# Side-chain edits to a minibinder against an Escherichia coli adhesin

A glycine, with no side chain to cover its backbone, marked one side of the binding site on the Escherichia coli adhesin for cattle intestine colonization. The rest of the site consisted mostly of strands bearing small or aliphatic side chains. All structures and binding changes reported here came from computational prediction, and none was measured in the lab.

Target sequence: MNDVAGNPTSVSRVALVDATPPVVTINPVATDNVINTPEHTQAQIISGTVTGAQAGDIVTVTLNNSDYTTVVDGSGNWSLGVPASVVSGLVDGSYPVSVSVTDRAGNSGSQSLTVTVNTAAPLSALTALRAMM

Starting 73-residue minibinder: SYEDEFVRLVVERTLELLDKILKKGEYEPGKIIMAVKVSESVYKKAKEKLKDNPYLKVEYENGILYIKQKKPN

Predicted starting complex, target first:
Amino acid sequence: MNDVAGNPTSVSRVALVDATPPVVTINPVATDNVINTPEHTQAQIISGTVTGAQAGDIVTVTLNNSDYTTVVDGSGNWSLGVPASVVSGLVDGSYPVSVSVTDRAGNSGSQSLTVTVNTAAPLSALTALRAMM
Amino acid sequence: SYEDEFVRLVVERTLELLDKILKKGEYEPGKIIMAVKVSESVYKKAKEKLKDNPYLKVEYENGILYIKQKKPN
């Protein structure tokens, strides 16, 4: 009798490996990917969808060299809250927002977009223009 | 319910992330582990499930659940 024959660790695990990565979609941040003066003092929601992932899969969002974590819900949606203190600390400029998801098989999918912080008030922009003249 | 299942998933993933942080020695009081837009009901349920964890602080602000590292008691 061969007790090794009862071992369930055969190569059938190859069939369980899903090589297809999750597909991430990111909604526009602050409607149009521009954070202006009213929005700059508020928490911002970064959100989107994922296909090929399960509820509870980890979503990692990288903004300004910091990582933030949320999870995929039962409908394939995810949402991350960026605290107001973090948002208000962003100086004017452009920031890549990178989003990645790792599924239970270890496959990763990612997507990115660019968010612009522009807190120059119209009056402030006029003042700067006059200074250049 | 869908709400209860989501609460369970958020809590489970938070504890998994915390375990990794502690095992790697990367513990940083005040640092956010999880930040999710949720209802107040989901927040209250998650807070109740995590209330006895000495390494976590659960907060809710502007519709966002924040789970942060804290100094253990």
């Amino acid at each position: 009798m061969n007790d090794v024959a009862g071992n369930p660790t055969s190569v059938s695990r190859v069939a369980l490996v899903d090589a297809t990565p999750p597909v991430v979609t990111i909604n526009p941040v602050a409607t149009d990917n521009v954070i202006n003066t009213p929005e700059h003092t508020q928490a911002q929601i970064i959100s989107g969808t994922v296909t090929g992932a399960q509820a509870g899969d980890i979503v990692t969002v990288t903004l300004n060299n910091s990582d933030y974590t949320t999870v995929v819900d039962g409908s394939g949606n995810w949402s991350l809250g960026v605290p107001a203190s973090v948002v208000s600390g962003l100086v004017d400029g452009s920031y890549p927002v990178s989003v990645s998801v790792t599924d239970r098989a270890g496959n990763s999918g990612s997507q990115s977009l660019t968010v612009t912080v522009n807190t120059a008030a119209p009056l402030s922009a006029l003042t700067a223009l006059r200074a250049m003249m | 319910s869908y709400e209860d299942e989501f609460v369970r998933l958020v809590v489970e993933r938070t504890l998994e992330l915390l375990d990794k942080i502690l095992k790697k020695g990367e513990y940083e009081p005040g640092k956010i582990i999880m930040a999710v837009k949720v209802s107040e009901s989901v927040y209250k349920k998650a807070k109740e499930k995590l209330k006895d964890n000495p390494y976590l602080k659960v907060e809710y602000e502007n519709g966002i659940l924040y789970i942060k590292q804290k100094k253990p008691n």

The binder's first helix lay across that glycine, target G56, and the nearby A55, I58, V71 and D73. Its first strand ran alongside target T69 to V71, while a loop and its third strand reached target I45, G81 and P83. Each design was made from, and compared with, the best sequence up to that point, called the parent sequence.

## The helix arginine and the binder loops

The first design combined R13K in the first helix with I32L in a loop, and predicted binding was much weaker. R13 had hydrogen-bonded to the backbone of target G56 and packed against G56, I58 and V71, whereas lysine reached only I58. L32 still met target P83 and added Y68. The lost arginine contacts were a plausible cause, although the edits were not separated here.

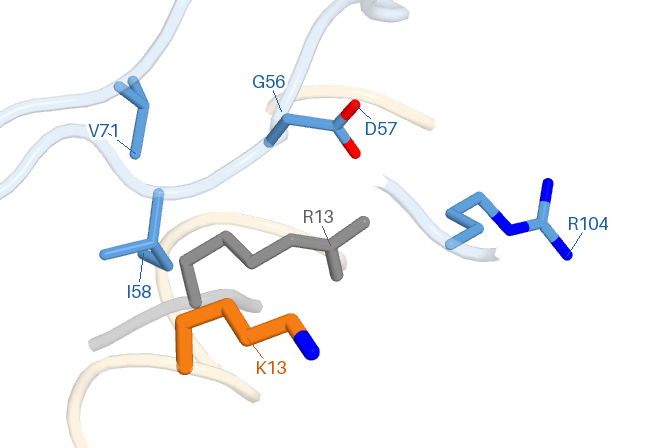
R13K near target G56, I58, V71 and R104, with the old side chain in gray, the new one in orange and target residues in blue. Here and below, any dashes link polar atoms that lie close in one sampled model; the discussion ignores those that don't recur across predictions.

I32S alone was predicted to weaken binding. Isoleucine had rested against the ring of target P83, and the small, polar serine made no lasting contact. This suggested that the proline was better matched by a nonpolar partner long enough to reach it.

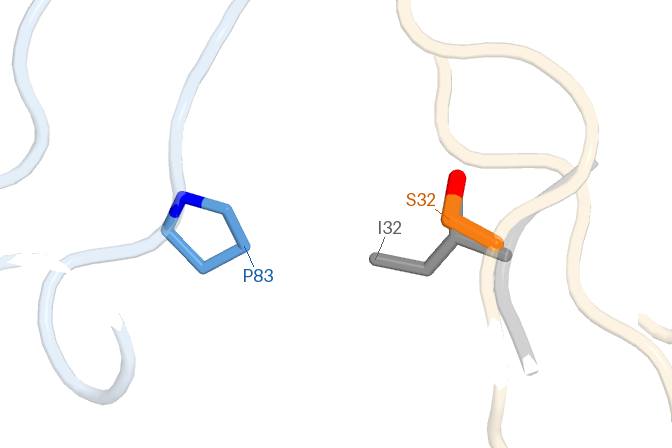
I32S beside target P83.

With the loop edits E26D and Y27P, predicted binding was improved. Neither position touched the target consistently before or after, so the contacts did not explain the gain. Proline may have stiffened the loop, but neither edit could be credited separately. Both entered the parent sequence.

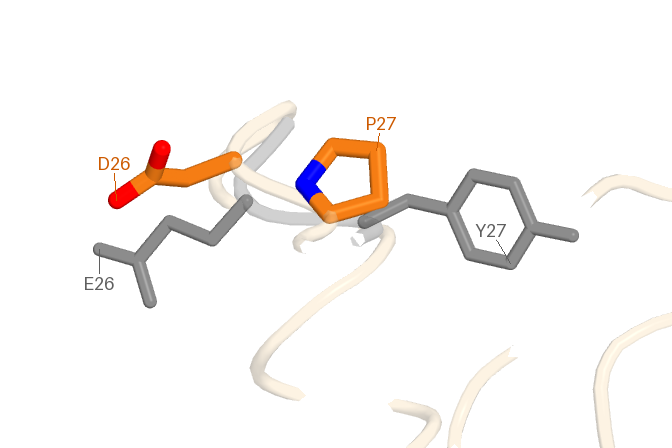
E26D and Y27P, with no target residue near enough to be drawn.

## The helix face and the start of the first strand

Computed binding went down with F6M, near the start of the first helix. Methionine packed against target V71 and D73, as phenylalanine had, and binder Y2 gained packing and a hydrogen bond with D73. A flexible chain probably covered this surface less well than a flat, rigid ring.

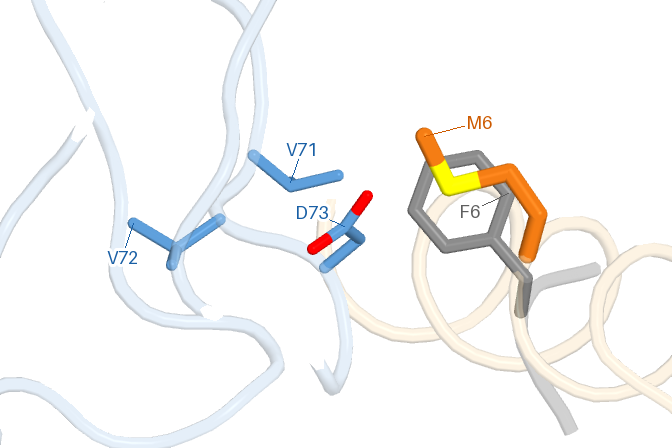
F6M with target V71, V72 and D73.

I33V, in the first strand, was computed to be unfavorable. Both side chains only grazed target T69, and binder A35 gained a backbone hydrogen bond to target T70. These contacts did not account for the result, though the missing methyl group may have mattered to the binder's own packing.

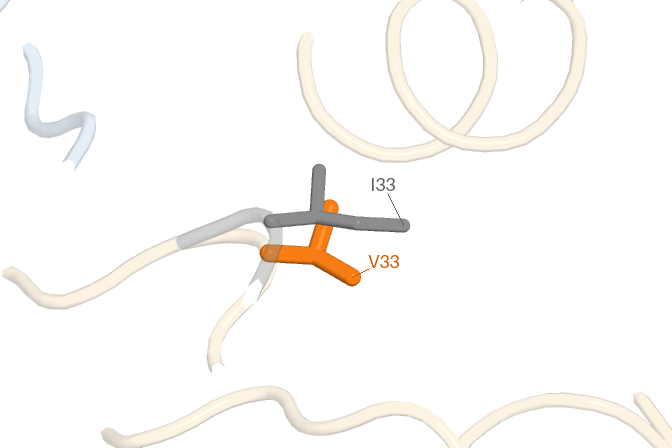
I33V, with no target residue close enough to be shown.

Pairing the helix edit L9V with the loop edit I32Y greatly reduced predicted binding. Leucine had covered target A55 and G56, while the shorter valine met G56 and V71. Y32 remained against target P83, and binder A35 gained contact with target G81, but R13 no longer packed on G56. The helix may have sat less well over the glycine, although either edit could have been responsible.

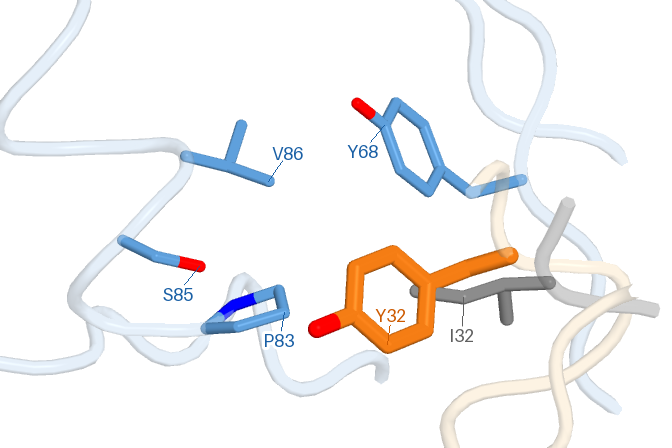
I32Y with target Y68, P83, S85 and V86.

R13E was predicted to weaken binding sharply. The arginine had lain near the like-charged target R104, so an acid might have seemed a better partner, yet the model could not place this design on the target with confidence. Glutamate is shorter and cannot donate a side-chain hydrogen bond to the G56 backbone, which probably outweighed any benefit of charge.

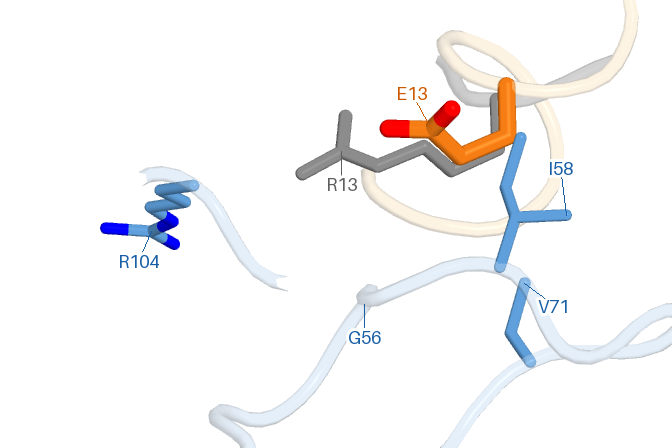
R13E near target G56, I58, V71 and R104.

Predicted binding was stronger with L9H in the same helix. Histidine packed against target A55 and G56, just as leucine had, so no new contact explained the difference. Its flat, partly polar ring may have suited a shallow patch with exposed backbone. The edit was carried forward.

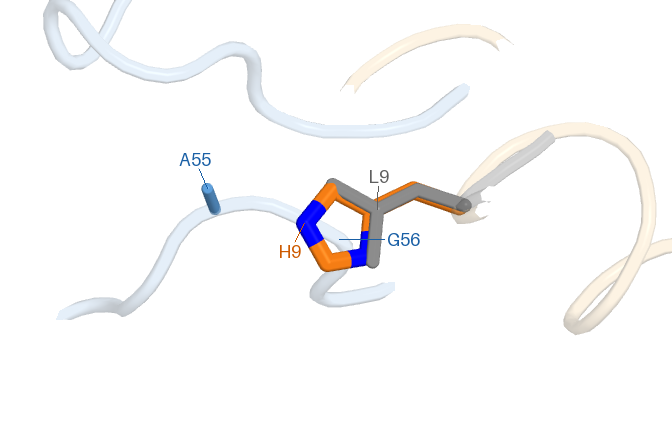
L9H against target A55 and G56.

## The strand pairing and the helix beside it

The design carrying L17A in the helix and A35K in the first strand had far weaker predicted binding. L17 had packed against target I58 and T69, and the backbone of A35 had hydrogen-bonded to target T69 and G81. No reliable arrangement of the complex emerged afterward. Alanine removed nonpolar bulk and lysine may have crowded the paired strands, but their effects could not be separated.

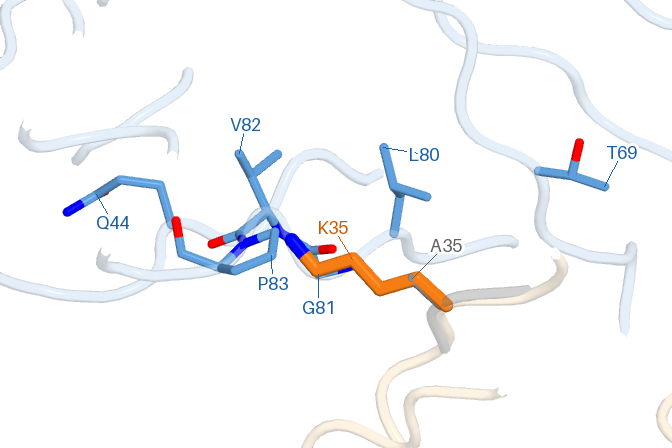
A35K laid onto the earlier design's pose, with target Q44, T69, L80, G81, V82 and P83.

R13K, now on its own, reduced predicted binding. Lysine packed against target I58 and V71 but lost both the hydrogen bond and the packing at G56. Positive charge was evidently not enough, and arginine's broad guanidinium group appeared to fit the glycine better.

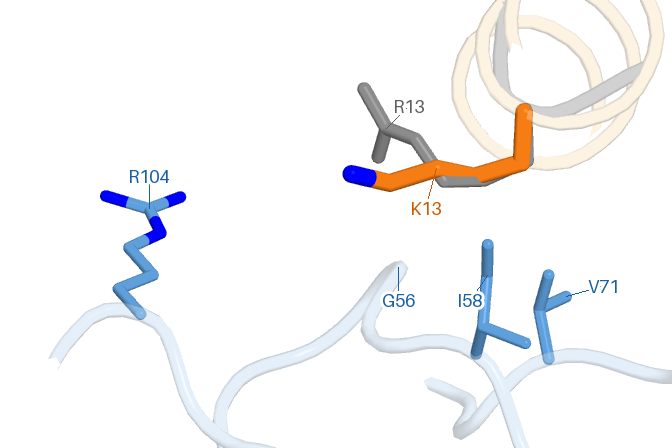
R13K with target G56, I58, V71 and R104.

Computed binding fell steeply with the helix edit F6L. Leucine only brushed target V71 and D73, where phenylalanine had packed against them. Binder Y2 again gained packing and a hydrogen bond with D73, without making up the loss. Position 6 seemed to need reach and breadth as well as nonpolar character.

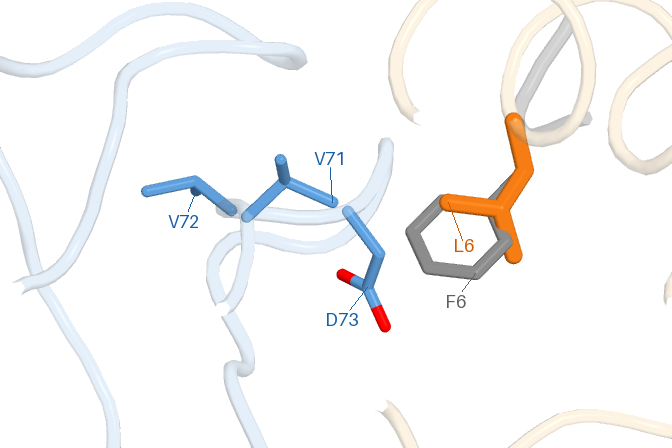
F6L beside target V71, V72 and D73.

L17Q, farther along the helix, was computed to be strongly unfavorable. Glutamine kept contact with target T69 and formed a hydrogen bond to it, but gave up leucine's packing on I58. Binder K37 also lost contact with target I45. The new polar bond was apparently a poor exchange for covering an aliphatic side chain.

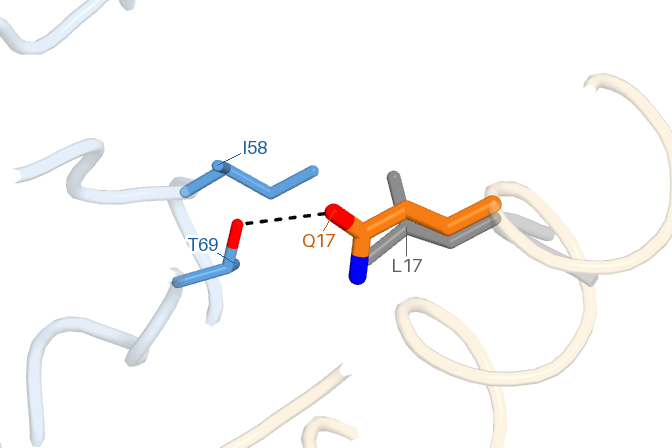
L17Q with target I58 and T69.

A35S, in the first strand, was predicted to strengthen binding. Serine kept the backbone pairing with target T69 and added a backbone hydrogen bond to T70. It also packed against target G81, and its side chain hydrogen-bonded to that residue's backbone, although binder V36 lost its packing on T70. A hydroxyl was probably small enough to fit here while satisfying exposed backbone. S35 became part of the parent sequence.

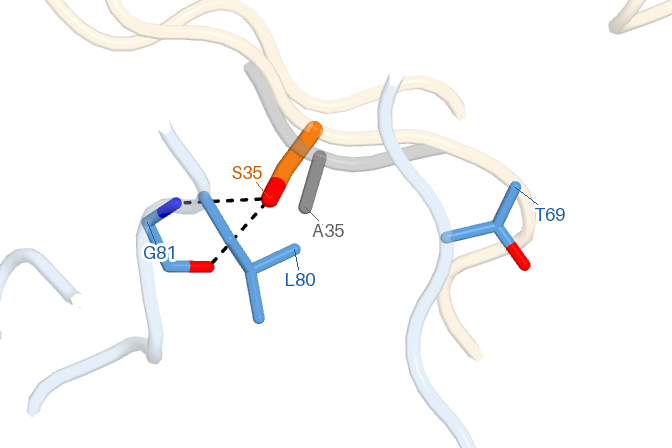
A35S with target T69, L80 and G81.

Predicted binding was much weaker with R13N in the helix. Asparagine preserved the hydrogen bond to the backbone of target G56 and still met I58 and V71, but it did not pack on G56, and binder L17 lost contact with I58. The hydrogen bond alone was therefore insufficient. Arginine's length may have let it make that bond without displacing the helix.

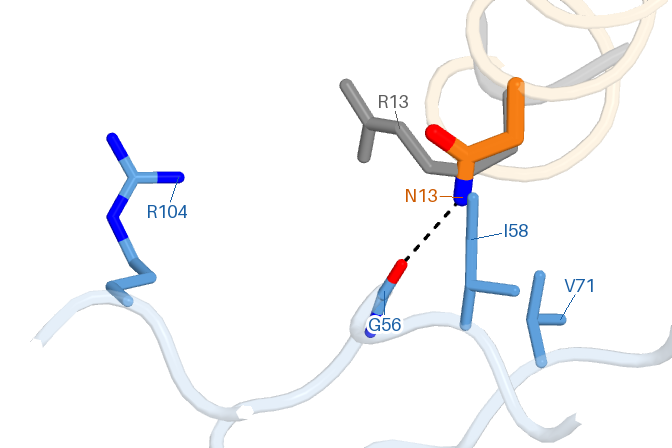
R13N near target G56, I58, V71 and R104.

The strand edit V36A left predicted binding essentially unchanged. Valine had made only glancing contact with target T70 and S79, and alanine did the same while also grazing L80. The side chain seemed to contribute little, and the parent sequence kept valine.

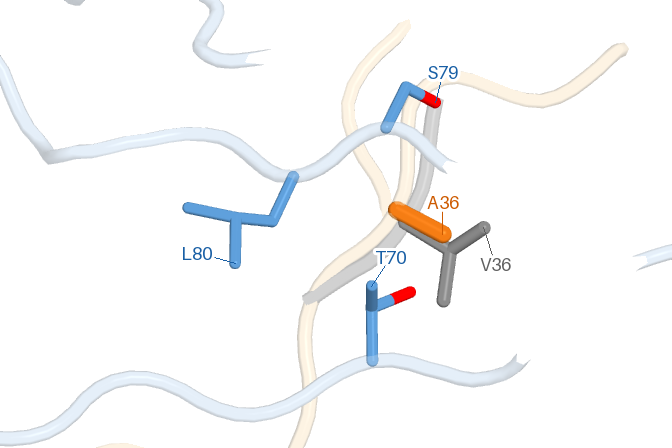
V36A with target T70, S79 and L80.

## The helix N-terminus and the contact at target G81

Y2L at the start of the helix, together with S35F in the strand, caused a large drop in computed binding. Y2 had made no persistent target contact, whereas S35 had hydrogen-bonded to target T69, T70 and G81. The model found no dependable fit for this design. A phenyl ring lacking the hydroxyl and crowding the strands was the likelier cause, but S35F was not tested alone.

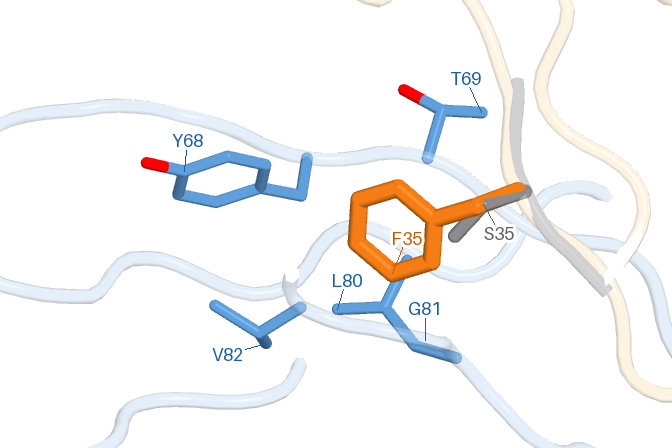
S35F laid onto the earlier design's pose, with target Y68, T69, L80, G81 and V82.

The helix edit F6I greatly reduced predicted binding. Phenylalanine's packing on target V71 and D73 disappeared, and isoleucine made no stable contact in its place. As with leucine, a short, branched side chain appeared unable to span the gap.

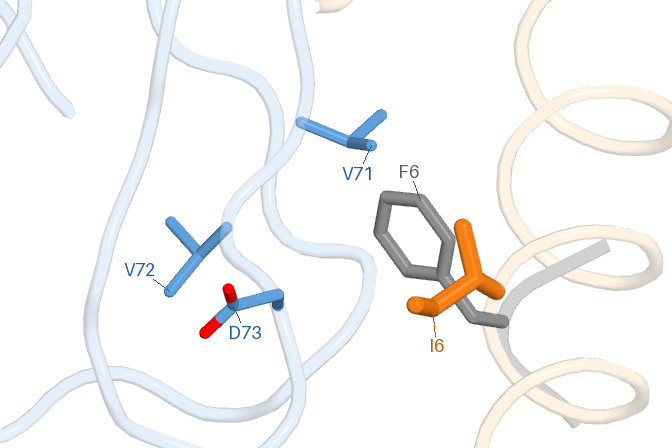
F6I beside target V71, V72 and D73.

Y2H and V10W, both in the first helix, were together computed to be highly unfavorable. Position 2 had no sustained target contact with either side chain. Tryptophan packed on target V71, which valine had only skimmed, and binder V36 also gained contact with V71. R13 formed a salt bridge with target D57 and packed on R104, but lost its G56 hydrogen bond and V71 packing, while L17 lost target I58. The bulky indole may have pushed the helix out of position, although a role for Y2H was not excluded.

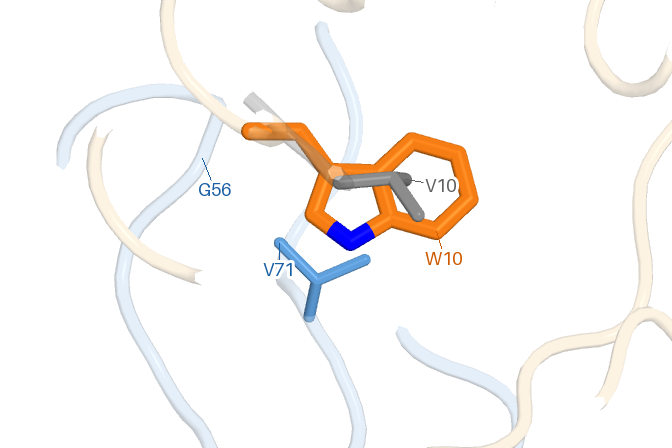
V10W with target G56 and V71.

## The complete interface

The best design carried L9H, E26D, Y27P and A35S. Its predicted binding was much stronger than that of the starting sequence, and its interface was modelled with confidence.

Final sequence: SYEDEFVRHVVERTLELLDKILKKGDPEPGKIIMSVKVSESVYKKAKEKLKDNPYLKVEYENGILYIKQKKPN

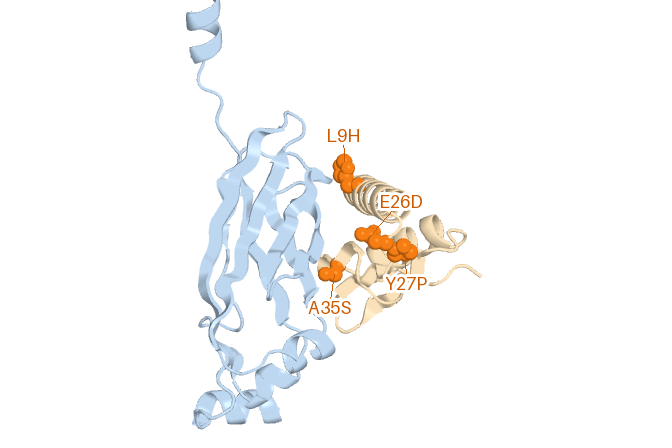
The whole final complex, with the target in pale blue, the binder in pale orange and the side chains that differ from the start as orange spheres.

Along the binder's helix, the predictions favored an aromatic ring at position 6 over target V71 and D73, histidine at 9 over A55 and G56, and nonpolar leucine at 17 against I58 and T69. Arginine at 13, which both packed on G56 and bonded to its backbone, was preferred to every replacement tried, despite the nearby target R104.

At the strand, they favored backbone pairing with target T69 and a small hydrogen-bond donor, serine, at position 35 beside G81. Isoleucine was preferred at 32, against target P83, and at 33, while position 36 tolerated alanine. The D26 and P27 pair helped without steady target contact. Binder M34, K37, I64 and Y66 completed the interface but were never edited.

The predictions argued against aliphatic replacements at 6, shorter side chains at 13, and polar ones at 17 or 32. Bulk at 10 or 35 was also suspect, though it was only tested alongside other edits. Overall, they favored close coverage of the target's glycines and nonpolar side chains over new polar contacts gained at the expense of that packing.